Side-chain recognition between a minibinder and a Nocardia NERD domain-containing protein

Target, a NERD domain-containing protein from Nocardia (possibly a single domain of it): MVPQRRPHGHPRWTAINDSAFPHERSGLARIRRALPDVDPWKAWSNFSFATAHGVMYEVDLLITAPNGLYMIELKSWRGDIEVHGGTWVQTTDAGAVIEHADPLQLTTHKSSALARLLRAVGEDVYIRALVCLTNDSVRVVVPAPDRRYVVSVEELMNRLARPTHDARIRMTADRVARVGESLESVGIVPATTHLGGDW

Starting minibinder, 89 residues: SRALARKMNYDVTRLEAFYEARARTIRRAWREGRLDAAATLLELLRDAANGMARILEALGFDRDPRVRSIYDRVLDIVAKVEELEREGR

Structure prediction before any mutation:
Amino acid sequence: MVPQRRPHGHPRWTAINDSAFPHERSGLARIRRALPDVDPWKAWSNFSFATAHGVMYEVDLLITAPNGLYMIELKSWRGDIEVHGGTWVQTTDAGAVIEHADPLQLTTHKSSALARLLRAVGEDVYIRALVCLTNDSVRVVVPAPDRRYVVSVEELMNRLARPTHDARIRMTADRVARVGESLESVGIVPATTHLGGDW
Amino acid sequence: SRALARKMNYDVTRLEAFYEARARTIRRAWREGRLDAAATLLELLRDAANGMARILEALGFDRDPRVRSIYDRVLDIVAKVEELEREGR
């Protein structure tokens, strides 16, 4: 028996572009390896879409799971993360202090914008926003209730795998197919590559 | 403002790809007789293109010769959307 190579070819994973950053690629690969190869699981990674106001959003990862549709922002931060006045403050292992704009708020805005586009083409679906911290060593202090939307890779997969009896949110194979068709209809395109071209 | 010009160049490049993907989908919808779906997609495309033009105008790209070419590319997309609208009549 010859082991099958999987790092680039998950049948339920559509990589619209490759991530430019090695740490993001590593986090995506961990999630891809954990993605079940059965309905209703599907994923789209590293894509962009345009809003009706001309704003271009870039999305790291979108997953259909048994209990819903999720947009996941990936951060490979290390050290300690604390929230002060809506700003996420990272103290790195080397002691540097870096301020970040709130990634959960941003992802929530992106998910609402995408859901609005999907609704315009006939797919009325709610997109749940999560921030996934892909470095297991990171220590996180985020106030409730936001803390429940900030997950490790393990917590992410456990969250998405929870079954639901609520037919309004359950992702059936037919609903996943409609989501895929609707994404094509709204015209998701490759995300901008950031290699050597940092903003 | 050099960093801003690079960012807007990326966004306009993404809008060009978005136009191509959306135009293909609109044409397919026309061939399949899905006129309401095509009209919705066309409206969204028009709004995105016009929205980008307004963003660039607010940033002064229409008035600065050093970056005017980025704005002109968006105007080309707007013109292509108008041509696409006429194609569907």

The site combines target strands bearing Ala50 and Met56, helical surfaces around Leu117 and Ser185, and a loop running from Gly187 to Trp199. The binder's first helix lies against target Met56, Ser185, Val186 and that loop, while its second meets target Ala52, Leu117, Ala120 and Ser185.

All structures and effects on binding described here are computational predictions, not experimental measurements. Each step alters the reference, meaning the best design so far, and is compared with it. Changes are carried forward only when the variant becomes the reference. Residues belong to the binder unless marked as the target's.

1. Y10R and T13I alter the first helix, where Tyr10 grazes target Thr193 and Thr13 has no lasting partner on the target. The modelled interface improves, and this variant becomes the reference. Ile13 now rests against target Leu195, which Arg10 also brushes. The pairing of aliphatic side chains plausibly helps, but the contributions of the two changes cannot be separated.

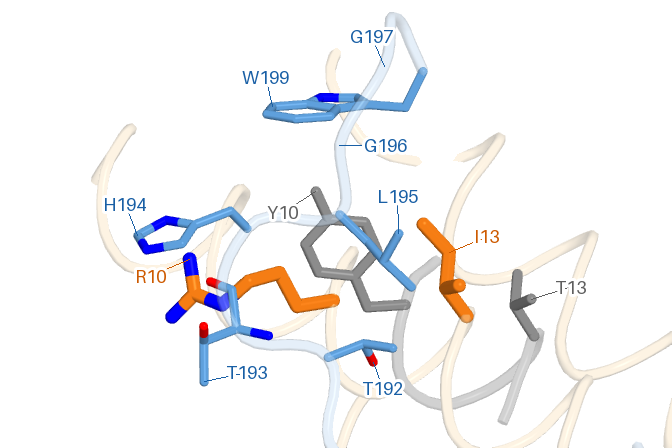
Y10R and T13I beside target Thr193, Leu195 and their neighbors, with old side chains gray, new ones orange and target residues blue. In every panel, a dashed line is a polar contact in that particular model; the text counts only contacts that most of the models share.

2. D47I replaces a carboxylate with a branched hydrocarbon in the second helix, where Asp47 lies against target Ala52. The predicted effect is strongly negative. The complex cannot be modelled reliably, so the contacts of Ile47 are unknown. One possibility is that this spot beside a target loop suits a compact polar group better than a bulkier nonpolar one.

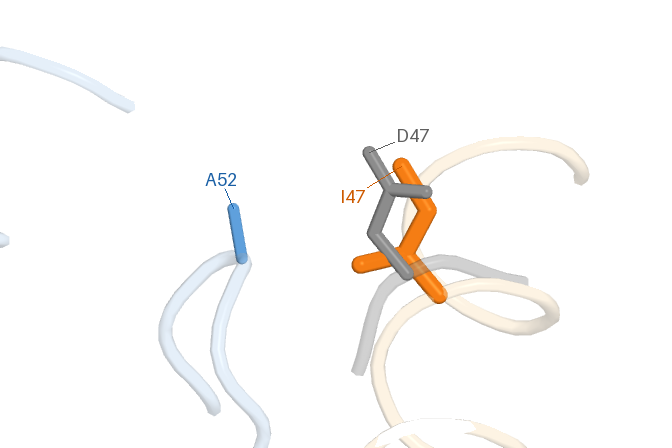
D47I next to target Ala52.

3. Ala48, also in the second helix, lightly touches target Ala50, Thr51, Ala52 and Gly54, and A48N gives it an amide side chain. The change is predicted to weaken binding greatly. No trustworthy arrangement of the partners emerges. The methyl group probably occupies a tight space, where asparagine would lack both room and hydrogen-bond partners.

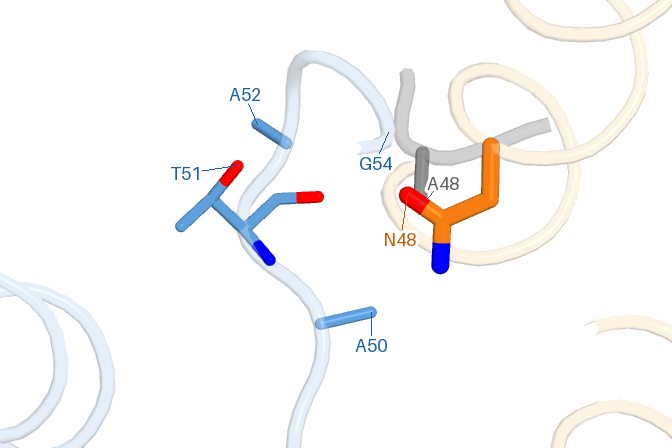
A48N with target Ala50, Thr51, Ala52 and Gly54.

4. I13N and L41T introduce polar groups into the first and second helices, where Ile13 contacts target Leu195 and Leu41 contacts target Ser185. The pair is heavily disfavored by the calculation, and the binder's placement becomes uncertain. Loss of nonpolar packing is a reasonable explanation, although either change could account for most of it.

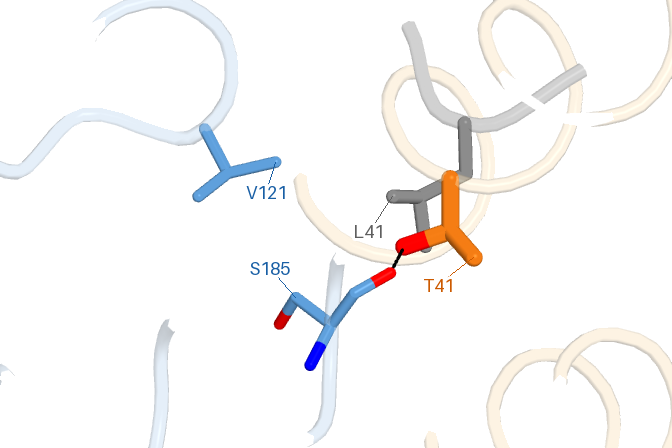
L41T near target Val121 and Ser185.

5. V67L lengthens a binder loop residue that just reaches target Trp199. The modelled interface deteriorates. Leu67 keeps no stable contact with the target, and a salt bridge between Arg28 and target Glu184 disappears. Meanwhile Thr40, Leu41 and Arg66 gain packing against target Ala120, Val121 and Trp199, respectively. The larger residue may shift the binder at a cost that these contacts do not repay.

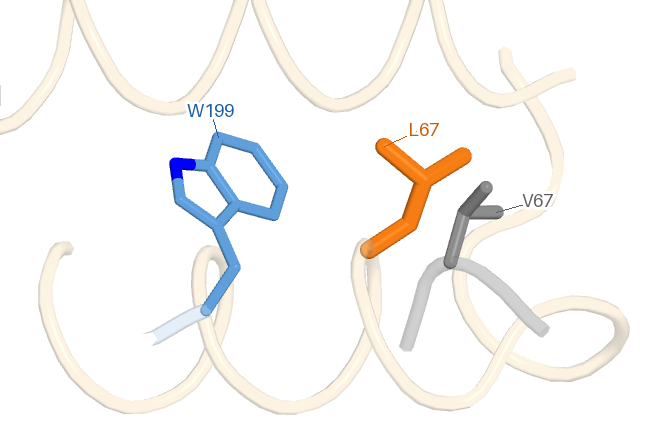
V67L beside target Trp199.

6. R24V changes a first-helix arginine that makes no persistent contact with the target. The variant is predicted to bind worse. Val24 makes none either, so the contacts do not explain the result. Valine's lower helix propensity or the loss of positive charge might contribute.

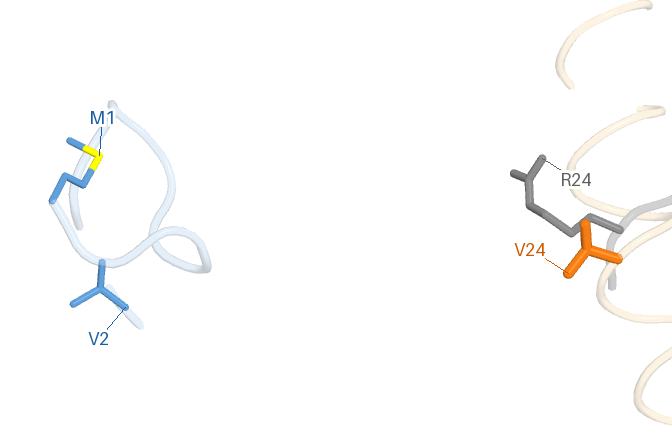
R24V with target Met1 and Val2.

7. R6F and R14Y exchange two first-helix arginines for aromatic residues. In the reference, Arg6 lies against target Trp199, while Arg14 packs against target Glu58 and forms a salt bridge with it. The modelled interface deteriorates sharply. There is no dependable structure from which to read new contacts. A rigid ring may fit poorly where a flexible chain can bend aside, but neither change can be singled out.

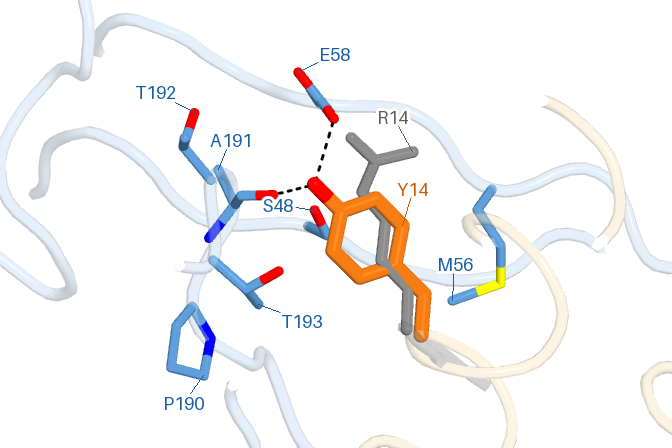
R14Y among target Ser48, Met56, Glu58 and Pro190 to Thr193.

8. S69V alters the third helix, where Ser69 makes glancing contact with target Trp199. The predicted effect is neutral, and the reference stands. Val69 packs against that tryptophan, as does Val67, while Ile13 gains contact with target Gly196 and Met52 with target Gly54. Valine is a reasonable partner for an indole ring, yet added contact does not by itself ensure a better prediction.

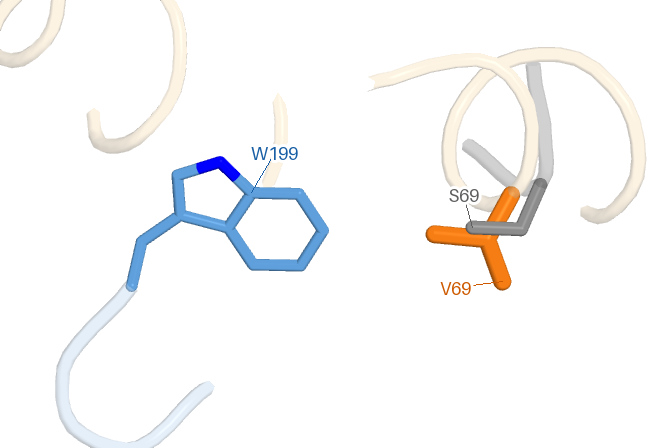
S69V beside target Trp199.

9. G51E and I70Y enlarge residues in the second and third helices. Gly51 skims target His53 and Gly54, and Ile70 rests on target Trp199. Together they are predicted to weaken binding severely, leaving no reliable model of the complex. Glutamate may obstruct a close approach that glycine permits, or tyrosine may crowd the tryptophan; this step cannot distinguish the two.

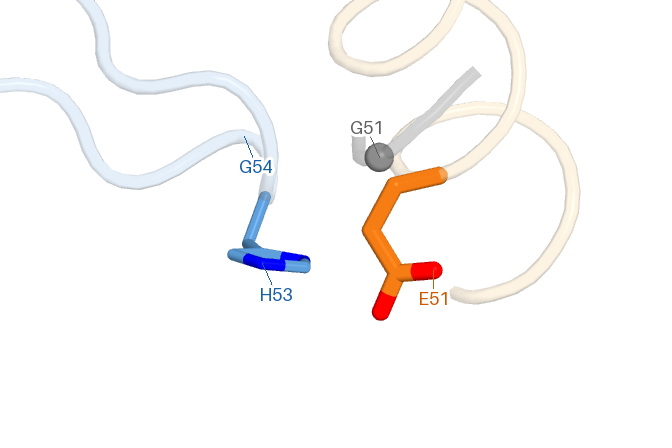
G51E facing target His53 and Gly54.

10. F18M replaces a first-helix ring that contacts target Ala50 and Gly187, while L41K replaces the second-helix leucine beside target Ser185. The calculation has no clear preference, so neither change is kept. Met18 touches target Phe49, Ala50 and Met56, and Lys41 retains the contact with target Ser185. Methionine and the hydrocarbon stem of lysine may supply comparable packing, though opposing effects could also cancel.

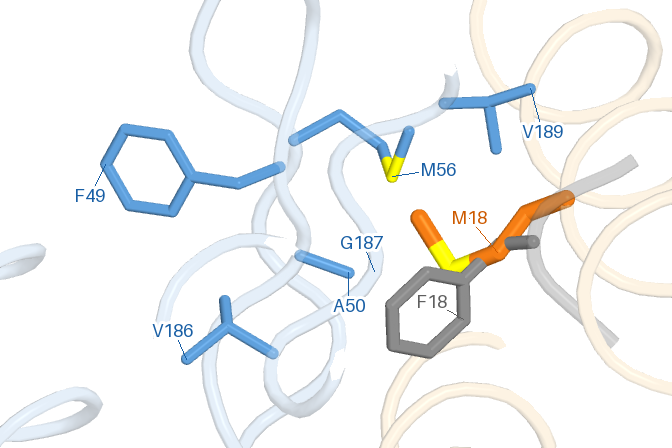
F18M among target Phe49, Ala50, Met56, Val186, Gly187 and Val189.

11. R14A shortens to a methyl group the first-helix side chain that forms the salt bridge with target Glu58. The predicted effect is strongly positive, and the variant becomes the reference. Ala14 only brushes target Ser48, Met56, Val189 and Thr192. Elsewhere, Arg10 gains packing and a backbone hydrogen bond with target Thr192, and Val67 settles against target Trp199. Removing bulk probably lets the helix and target loop fit more closely, which appears to be worth more than the ion pair.

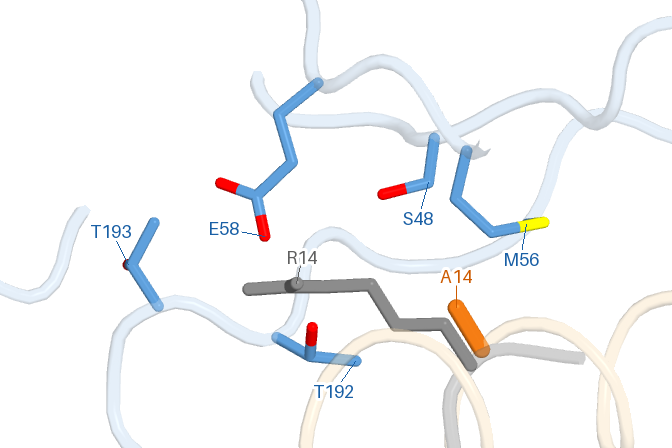
R14A with target Ser48, Met56, Glu58, Thr192 and Thr193.

12. A14V adds two methyl groups at the same position, where alanine is in light contact with target Ser48, Met56, Val189 and Thr192. The change is disfavored by the calculation. Val14 packs against target Ser48 and Met56, but Val67 loses its hold on target Trp199. That alanine outranks both valine and arginine suggests a narrow space, in which even modest bulk disturbs the fit elsewhere.

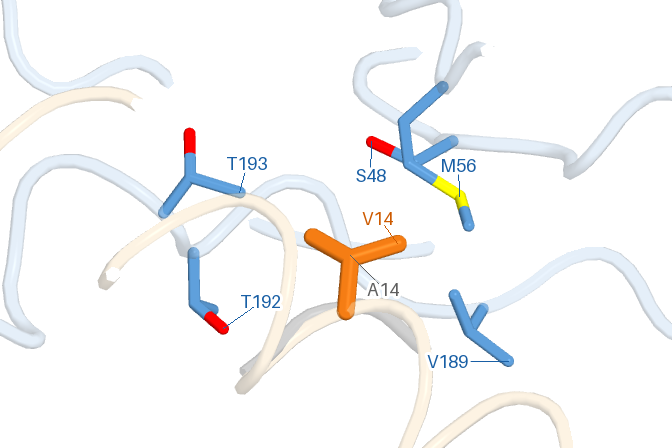
A14V with target Ser48, Met56, Val189, Thr192 and Thr193.

13. F18Y adds a hydroxyl to the first-helix ring lying against target Ala50 and Gly187. Predicted binding is essentially unchanged, and phenylalanine stays. Tyr18 keeps the same partners, although the packing of Val67 against target Trp199 lapses. The hydroxyl seems to be accommodated without supplying a useful interaction.

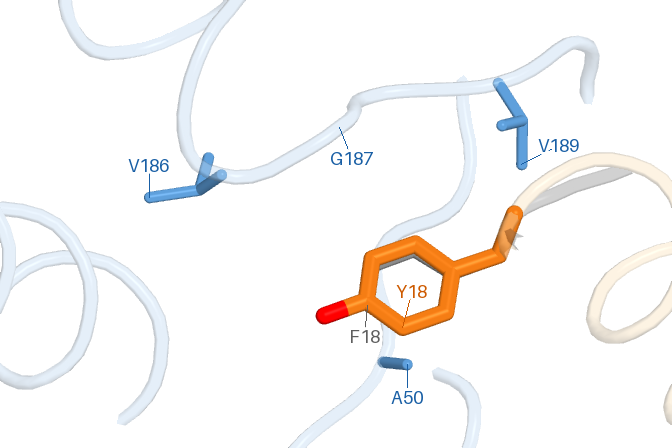
F18Y near target Ala50, Val186, Gly187 and Val189.

14. R10N places a shorter, neutral residue in the first helix. Arg10 lies along target Thr192, Thr193 and Leu195 and has a backbone hydrogen bond with the first of these. The variant is predicted to bind worse. Asn10 merely grazes target Thr192 through Leu195, and the hydrogen bond is absent. Arginine's reach probably matters here, since asparagine is also polar but cannot cover as much of the loop.

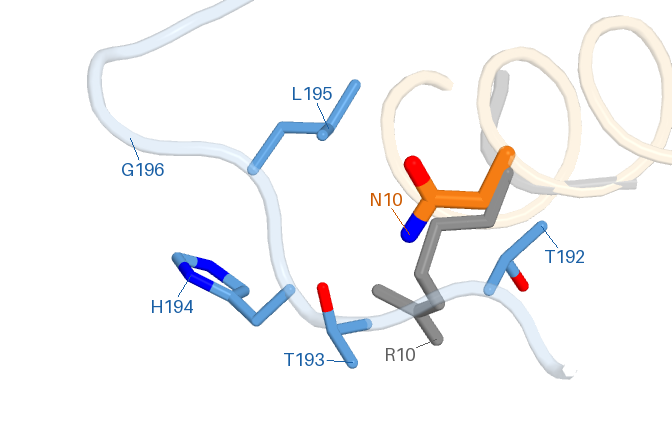
R10N along the target loop from Thr192 to Gly196.

15. A37L enlarges a second-helix alanine that has no sustained contact with the target. The change is predicted to strengthen binding and enters the reference. Leu37 reaches target Val121. Arg6 also gains contact with target Gly196 and Ile13 with target Thr192, while Asp47 no longer packs against target Ala52. Leucine likely spans a gap to the target helix, extending the nonpolar contact around target Leu117 and Ala120.

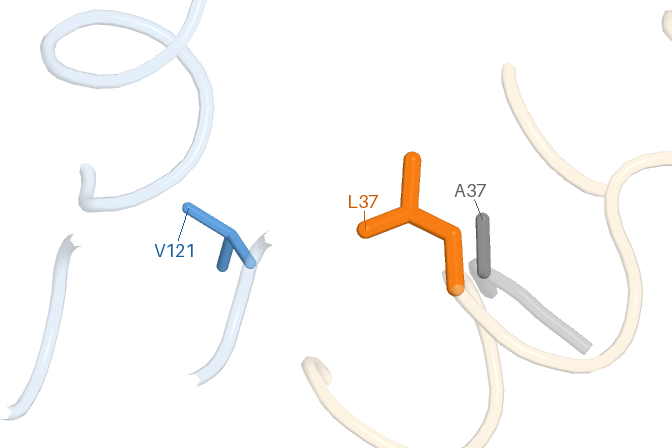
A37L beside target Val121.

16. F18V substitutes a small branched side chain for the first-helix ring that rests on target Ala50 and Gly187. It is favored by the calculation, giving a new reference. Val18 packs against target Ala50 and Val189, although target Ser185 loses its backbone hydrogen bond from Arg22 and its contact with Leu41. Tyrosine, and methionine in a paired change, only match phenylalanine, so a compact side chain may sit more comfortably between the target's strand and loop.

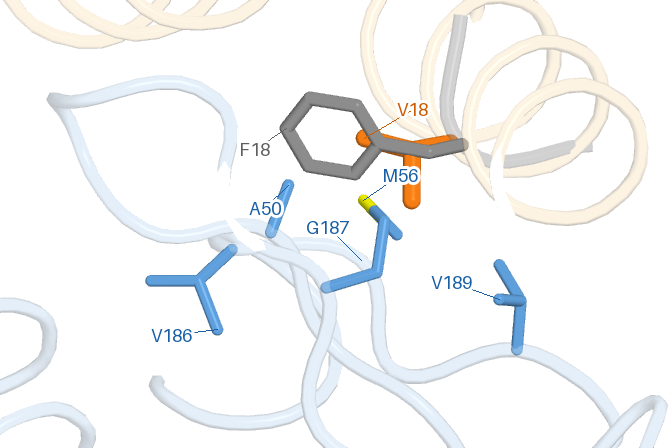
F18V among target Ala50, Met56, Val186, Gly187 and Val189.

The best design of the series carries Y10R, T13I, R14A, F18V and A37L. It is predicted to bind far better than the start, and its interface is modelled with confidence.

Final sequence: SRALARKMNRDVIALEAVYEARARTIRRAWREGRLDLAATLLELLRDAANGMARILEALGFDRDPRVRSIYDRVLDIVAKVEELEREGR

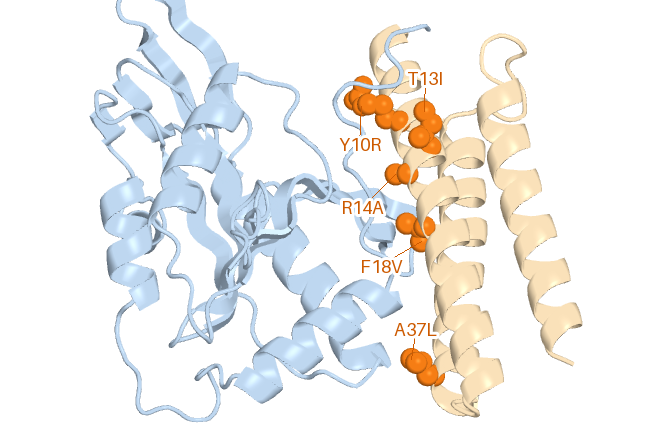
The whole final complex, with the target pale blue, the binder pale orange and the side chains that differ from the start as orange spheres.

The predictions favor a largely nonpolar interface with side chains sized to each position. On the first helix, they favor a long arginine at 10 along target Thr192, Thr193 and Leu195, a minimal alanine at 14, and a compact valine at 18 against target Ala50 and Val189. In the final model, Ile13 meets target Leu195, Asp11 and Leu15 contact target Met56, Ala17 meets target Val189, and Thr25 meets target Ser185. Arg22 adds a hydrogen bond to the backbone of target Val186.

On the second helix, the calculation prefers a leucine at 37 that reaches target Val121, alongside Thr40 and Leu44 on target Ala120 and Leu117. Met52 covers target Met56, and Ile70 of the third helix supplies an aliphatic partner for target Trp199.

The predictions argue against added bulk at 14 or 48, a short polar residue at 10, isoleucine in place of Asp47, valine at 24 and leucine at 67. They also disfavor polar replacements at 13 and 41, aromatic ones at 6 and 14, and larger ones at 51 and 70, though these are judged only as pairs. Overall, a close fit appears to count for more than preserving every salt bridge or accumulating contacts.